Mutations in a nanobody designed against a STAS/SEC14 domain-containing protein

The target was a STAS/SEC14 domain-containing protein from Actinomycetota: MAVEVETVGPAQLEWDTGQRRGVLRFVEHGRGGRVEAERLVRRLQGWVGDSAVPYDFLVDCSEIVDVDASWRAIWGEHFRADRDHATLAWFNANPRIQLIVLMFIKGTGVTGQAFATEDEARDWLSGQRVPS

The starting nanobody, numbered sequentially along its chain, was: QVQLQESGGGLVQAGDSLRLSCAASGRSISNDIVGWFRQAPGKEREFVAASGWETVYADSVKGRFTISRNNAKNTVYLQMNSLKPEDTAVYYCVAVRVPSGGSGLYDPDNGYWGQGTQVTVSS

Here is the predicted structure of the unmutated complex.
Amino acid sequence: MAVEVETVGPAQLEWDTGQRRGVLRFVEHGRGGRVEAERLVRRLQGWVGDSAVPYDFLVDCSEIVDVDASWRAIWGEHFRADRDHATLAWFNANPRIQLIVLMFIKGTGVTGQAFATEDEARDWLSGQRVPS
Amino acid sequence: QVQLQESGGGLVQAGDSLRLSCAASGRSISNDIVGWFRQAPGKEREFVAASGWETVYADSVKGRFTISRNNAKNTVYLQMNSLKPEDTAVYYCVAVRVPSGGSGLYDPDNGYWGQGTQVTVSS
């Protein structure tokens, strides 16, 4: 179905409207900063809307070299506000990124987990949803 | 379930070396990702070093600091050489299990951190 895409610098955010799933990845080795985070969060907020409808968010860390304090603060503010509706999964994280993910989860209170592989992350997200 | 205890901090002069230790108890950390963070007064806690399947350092400490571990002693170390006043901070050890097979590392009720050890570097 419809998949929306926004790319800012090395960072790309996809949104699957039917699944209500965001996918963040870096399309090249790079660092995440304020400009990328501000634009991507604004776009995600538009796709998610104002409702309390659950959504999930998948992060592919394979090309992320680092993310700075502004990036972490901007995404942190967003997911802290959405912590009751968002579920996050990370995969392919190097040891630095995995420790940063732990700090993020504890700081925001969002439901989330880190995994070794994409398949594990996607399977976990599917298990968090209530079957209709 | 894991308990981490940092030690080895103190007051030193610029250019000195210090070795921090982080003793783990309650379970083995041999398969954990381990690391160090630090927090200076009025600043956010910042990443220093991590060790898992590879080792990563913050740019500010690369070449001066070395993370290591002794699995037989269930202990993580941070060797800090050529210390600078800018390295003054409370240093925190962290250890997290990253299981495969769809299990996560999230545990909001267990401390992944030690209590910290103060390092003060005077000029």
């Amino acid at each position: 179905m419809a998949v929306e895409v926004e790319t800012v610098g090395p960072a790309q955010l996809e949104w699957d409207t039917g699944q209500r799933r965001g996918v963040l990845r870096f399309v090249e080795h790079g660092r995440g900063g304020r400009v990328e985070a501000e634009r991507l969060v604004r776009r995600l907020q538009g796709w998610v809307g104002d409702s309390a409808v659950p959504y999930d968010f998948l992060v592919d860390c394979s090309e992320i070299v680092d993310v700075d304090a502004s990036w972490r603060a901007i995404w942190g503010e967003h997911f802290r506000a959405d912590r009751d509706h968002a579920t996050l999964a990370w995969f392919n994280a190097n040891p630095r990124i995995q420790l940063i993910v732990l700090m993020f989860i504890k700081g925001t209170g969002v439901t989330g987990q880190a995994f070794a592989t994409e398949d594990e992350a996607r399977d976990w997200l599917s298990g968090q949803r209530v079957p209709s | 379930q894991v308990q981490l205890q940092e030690s080895g901090g103190g007051l030193v002069q610029a250019g000195d070396s210090l070795r921090l230790s982080c003793a783990a108890s309650g379970r083995s950390i041999s398969n954990d990702i381990v690391g160090w963070f630090r927090q200076a007064p009025g600043k956010e806690r910042e990443f220093v070093a991590a060790s898992g399947w590879e080792t990563v350092y913050a740019d500010s400490v690369k070449g001066r600091f070395t993370i290591s571990r002794n699995n037989a002693k269930n202990t993580v170390y941070l060797q800090m050489n050529s210390l600078k006043p800018e390295d003054t901070a409370v240093y925190y050890c962290v250890a997290v299990r990253v299981p495969s097979g769809g299990s996560g590392l999230y545990d909001p009720d267990n401390g992944y951190w030690g209590q910290g050890t103060q390092v003060t570097v005077s000029s």

All structures and binding outcomes described here came from computation rather than experiment.

In the presence of A50I, predicted binding to the target appeared diminished. Ala50, in the binder's CDR2, had rested against the target's helical Pro95. The variant could not be placed reliably on the target, suggesting too little room for a branched side chain.

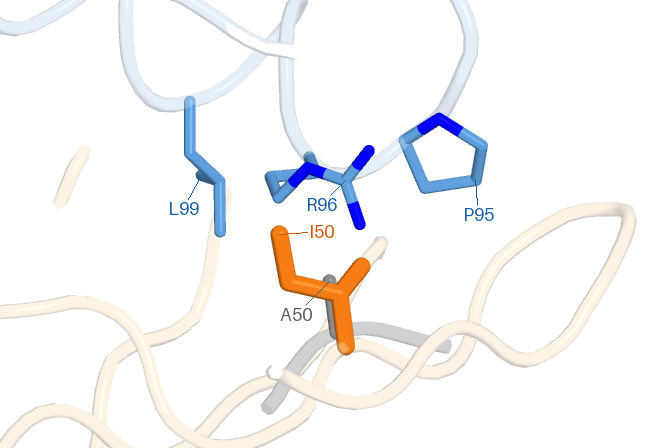
A50I is shown near target Pro95, Arg96 and Leu99, with the old side chain gray, the new one orange and the target's residues blue. Throughout, dashed lines are the polar contacts of just the one model drawn; the text follows the consensus of the predictions, so the two can differ.

Predicted binding after S103R in CDR3 remained comparable. The binder's Ser103 had only grazed target Phe115, and the arginine found no lasting partner, so the starting design remained the current lead.

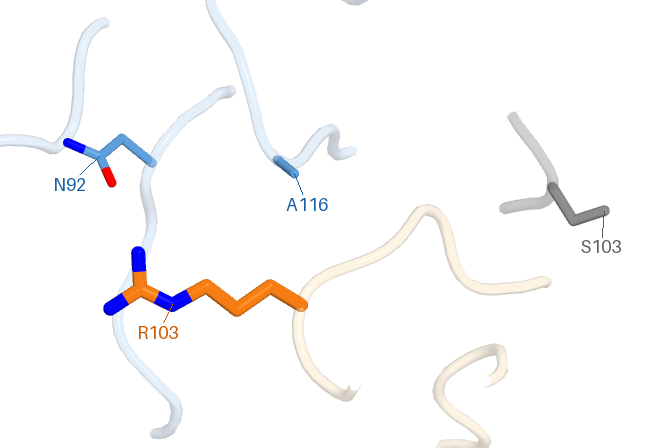
S103R is shown near target Asn92 and Ala116, with the old binder laid onto the new pose.

For the G52E variant, the computed result was a loss in binding relative to the current lead. Gly52 in CDR2 had lightly touched target Pro95, and with glutamate the binding position became uncertain. A larger, charged residue probably fitted poorly beside the nonpolar proline ring.

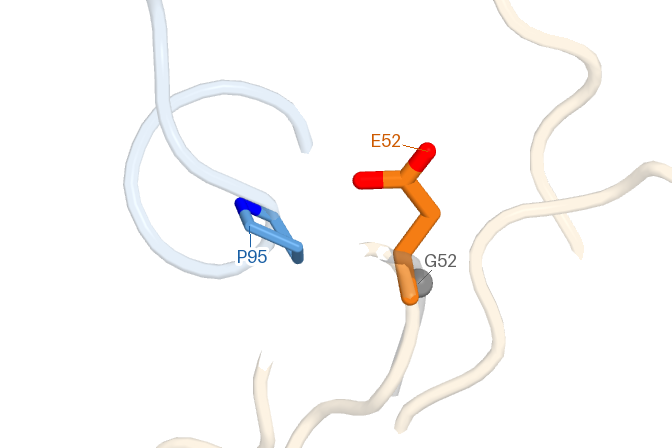
G52E is shown near target Pro95, with the variant laid onto the earlier design's pose.

In the W53S/V96I variant, the modelled association was stronger, and it became the current lead. Trp53 in CDR2 had lain against target Ala93, Asn94, Pro95 and Gln98, whereas serine only brushed Pro95. In CDR3, Ile96 retained valine's contacts with target Leu99 and Leu102. Shedding the bulky ring or better filling the hydrophobic surface may have helped, but the two mutations were not tested separately.

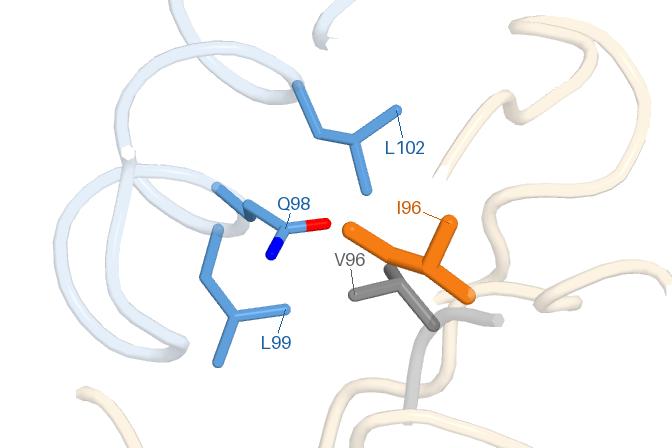
V96I is shown with target Gln98, Leu99 and Leu102.

When edited by G111L, the binder was predicted to bind far more strongly, and this mutation was carried forward. Gly111 in CDR3 had scarcely reached target Leu102 and Lys106, while leucine packed against Leu102 and Met103, probably covering exposed hydrophobic helix surface. Elsewhere, the binder's Gly104 gained a backbone hydrogen bond to target Glu120 and its Tyr106 reached Phe115, although its Ile96 lost contact with Leu99.

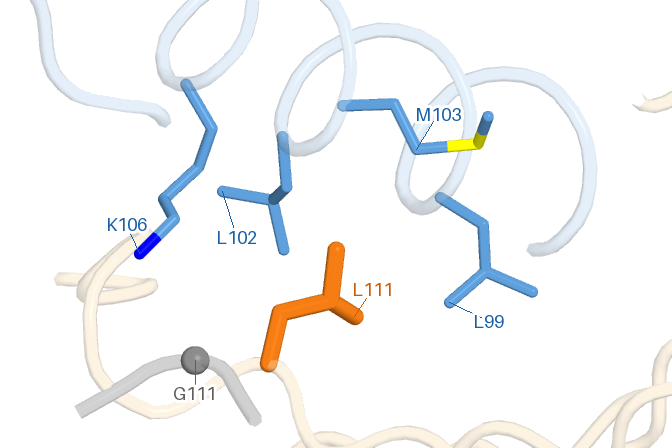
G111L is shown with target Leu99, Leu102, Met103 and Lys106.

With N31T in CDR1, predicted affinity fell. Neither asparagine nor threonine touched the target consistently, and the binder's Ile96 even regained target Leu99, so the contacts did not explain the decline.

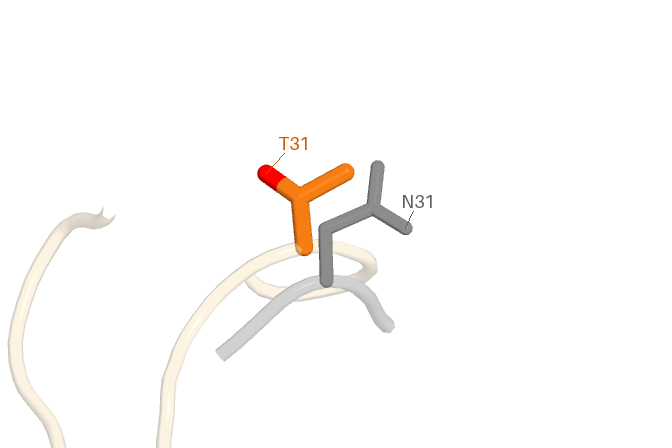
N31T is shown, with no target residue close enough to be drawn.

In the presence of D109S, modelled binding appeared diminished. Asp109 in CDR3 had formed a salt bridge with target Lys106, which the neutral serine did not replace. Losing this charge pair was a plausible cause, though the binder's Tyr106 also came away from target Gln98.

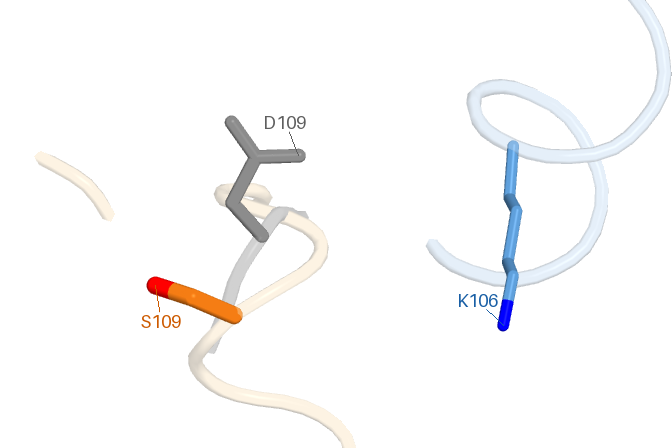
D109S is shown with target Lys106.

Predicted binding after R97L improved, making this variant the current lead. Neither residue at this CDR3 position made a stable target contact. However, the neighbouring Ile96 now packed against target Gln98 and Leu99, and the binder's Tyr106 reached Ala116. The benefit was therefore probably indirect, perhaps arising from how the loop settled.

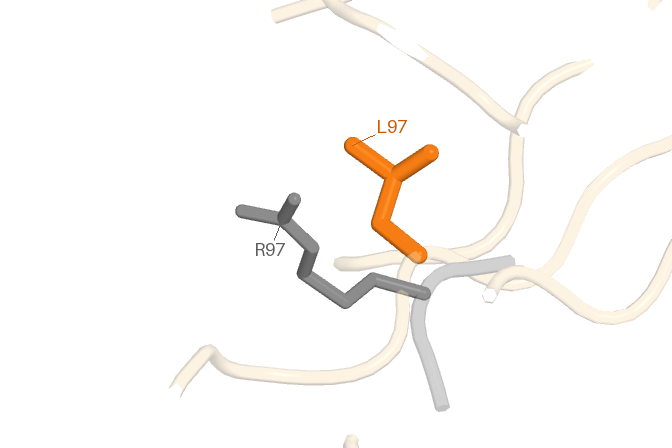
R97L is shown, with no target residue near enough to be drawn.

For the E54Y/Y106T variant, the computed result was a large loss relative to the current lead. Tyr54 in CDR2 kept glutamate's contact with target Pro95 and added Asn94. In CDR3, Tyr106 had spanned target Gln98, Leu102, Ala114, Phe115 and Ala116; threonine kept only Leu102 and Ala114, preserving the backbone hydrogen bond with Ala114 and adding another bond to it. The binder's Pro108 gained a backbone hydrogen bond to target Lys106, but its Gly104 lost one with Ala116 and its Leu105 left Gln113. Weaker anchoring along the target's strand may have contributed, although neither mutation could be blamed alone.

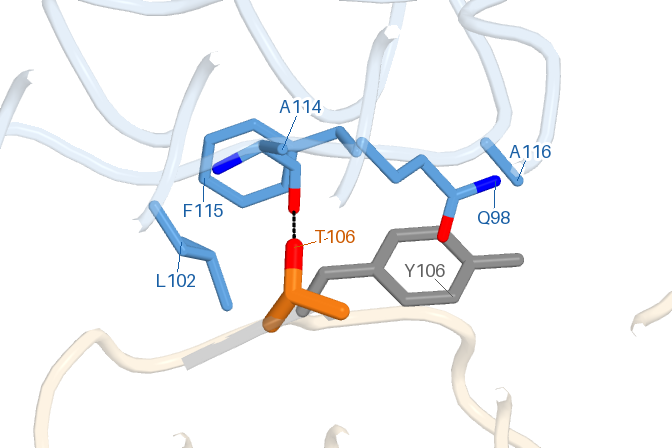
Y106T is shown with target Gln98, Leu102, Ala114, Phe115 and Ala116.

In the Y106L variant, the modelled association was about as strong as in the current lead, which was retained. Leucine kept target Gln98, Leu102 and Ala114, including the backbone hydrogen bond, but no longer reached Phe115 or Ala116. The binder's Ile33 also lost its packing against the target helix. An aromatic ring thus seemed dispensable at position 106.

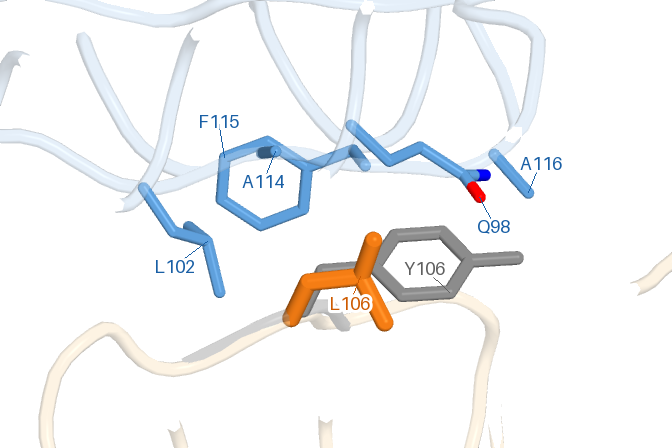
Y106L is shown with target Gln98, Leu102, Ala114, Phe115 and Ala116.

When edited by I33V/A58G, the binder was expected to bind about as strongly, and the pair was not adopted. Ile33 in CDR1 had touched target Pro95, Gln98 and Leu99, while the shorter valine reached only Leu99. Gly58 in CDR2, like alanine, just skimmed target Arg96. The binder's Tyr106 lost Ala116 but gained a hydrogen bond to Gln98, which may have offset the reduced packing.

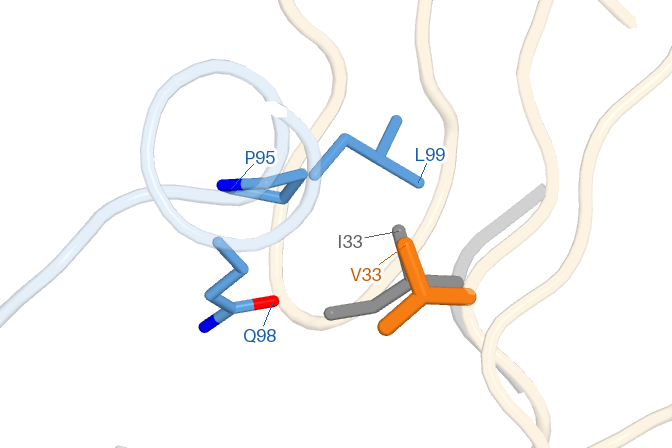
I33V is shown with target Pro95, Gln98 and Leu99.

With S53D/I96F, predicted affinity fell sharply. Asp53, like serine, made only marginal contact with target Pro95. Ile96 had nestled against target Gln98, Leu99 and Leu102, but phenylalanine retained only Leu102. The binder's Tyr106 also lost Leu102, and its Leu111 lost Lys106. The ring may have disturbed the packing of CDR3, though a penalty from the new charge could not be excluded.

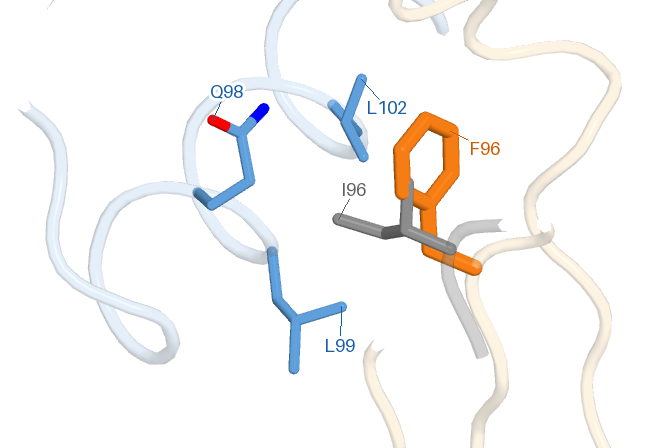
I96F is shown with target Gln98, Leu99 and Leu102.

In the presence of A58Q, predicted binding appeared essentially unaffected, and the current lead stood. Glutamine replaced alanine's faint contact with target Arg96 with a hydrogen bond, which perhaps gained little over the bonds both side chains could make with water.

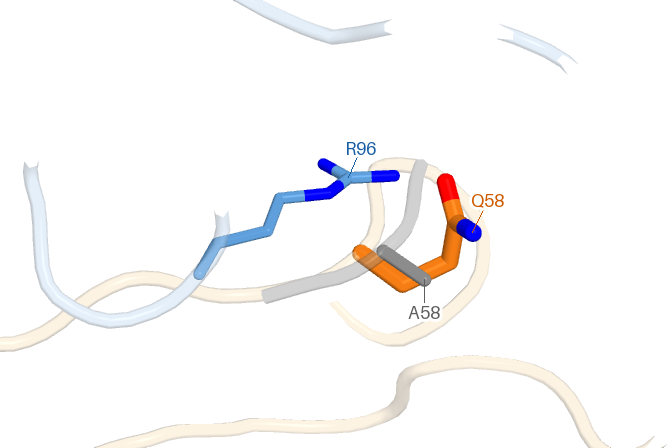
A58Q is shown with target Arg96.

Modelled binding after Y106W deteriorated markedly. Tryptophan kept target Gln98, Leu102 and the Ala114 backbone bond but lost Phe115 and Ala116, and the binder's Ile33 lost Leu99. Leucine had given up the same contacts without a clear cost, so these losses did not explain the result. The larger ring may instead have fitted poorly between the target's helix and strand.

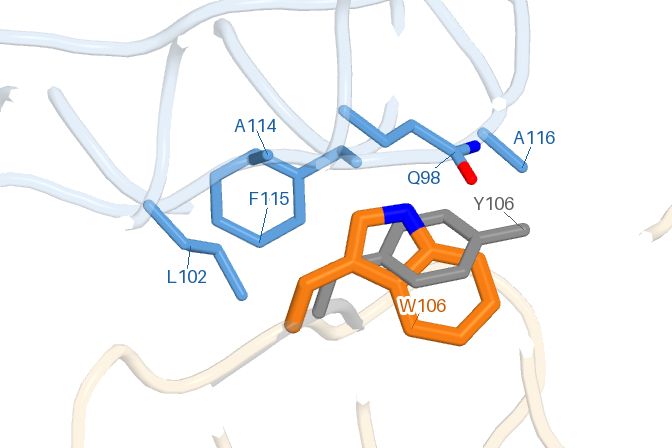
Y106W is shown with target Gln98, Leu102, Ala114, Phe115 and Ala116.

For the D107Q variant, the computed result was a loss relative to the current lead. Both residues at this CDR3 position lay at the fringe of target Leu102 and Gln113, but the adjacent Pro108 no longer packed against Leu102. Aspartate may have helped hold the loop in shape.

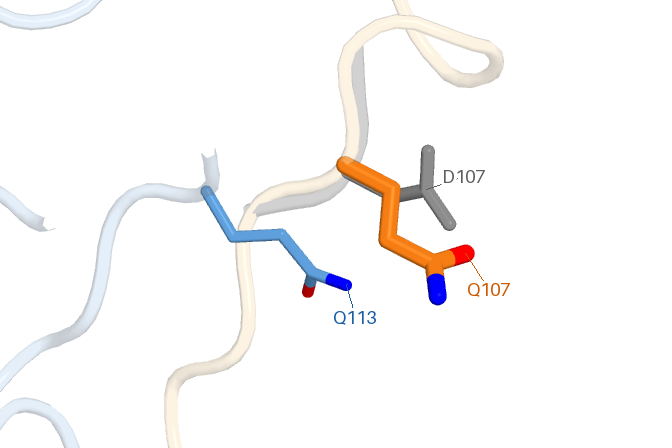
D107Q is shown with target Gln113.

In the D59S variant, the predicted association was weaker than in the current lead. Asp59 in CDR2 had formed a salt bridge with Arg31 in a target loop, whereas serine made no persistent contact. Loss of the charge pairing was the likely cause.

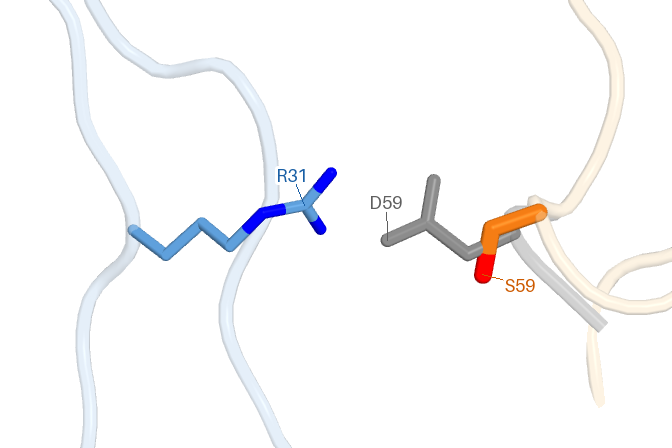
D59S is shown with target Arg31.

The best design overall carried W53S/V96I/R97L/G111L and was predicted to bind far better than the starting nanobody, with a confidently modelled interface. Its sequence was: QVQLQESGGGLVQAGDSLRLSCAASGRSISNDIVGWFRQAPGKEREFVAASGSETVYADSVKGRFTISRNNAKNTVYLQMNSLKPEDTAVYYCVAILVPSGGSGLYDPDNLYWGQGTQVTVSS

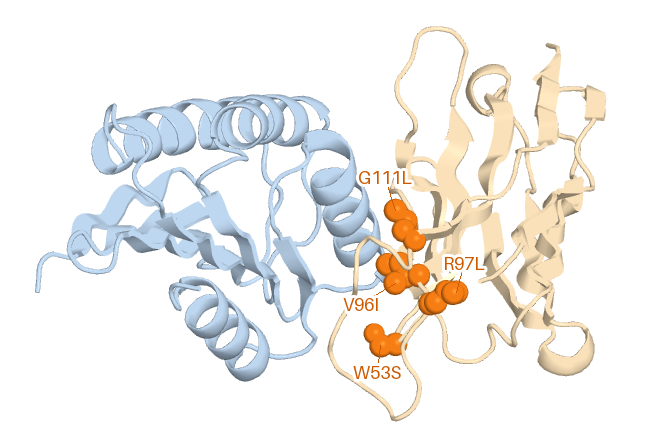
The whole final complex is shown with the target pale blue, the binder pale orange and the side chains that differ from the start as orange spheres.

Overall, the predictions favored hydrophobic coverage of the target's helical face from Pro95 to Lys106, particularly Leu99, Leu102 and Met103. The binder supplied this through Ile33, Val94, Ile96, Pro108 and Leu111, supported by framework Phe37, Phe47 and Trp113, with leucine at 111 giving the clearest single gain. Leucine also outperformed arginine at 97, away from the contact surface. Binder position 106 suited tyrosine or leucine, and its backbone and that of Gly104 paired with target Ala114 and Ala116. Acidic residues were favored at binder positions 59 and 109, opposite target Arg31 and Lys106, although the latter salt bridge was not evident in the final model; Glu44 also paired with target Arg72. The predictions argued against enlarging binder Ala50 or Gly52 beside target Pro95, placing tryptophan at 106, introducing N31T or D107Q, and using the combinations E54Y/Y106T or S53D/I96F.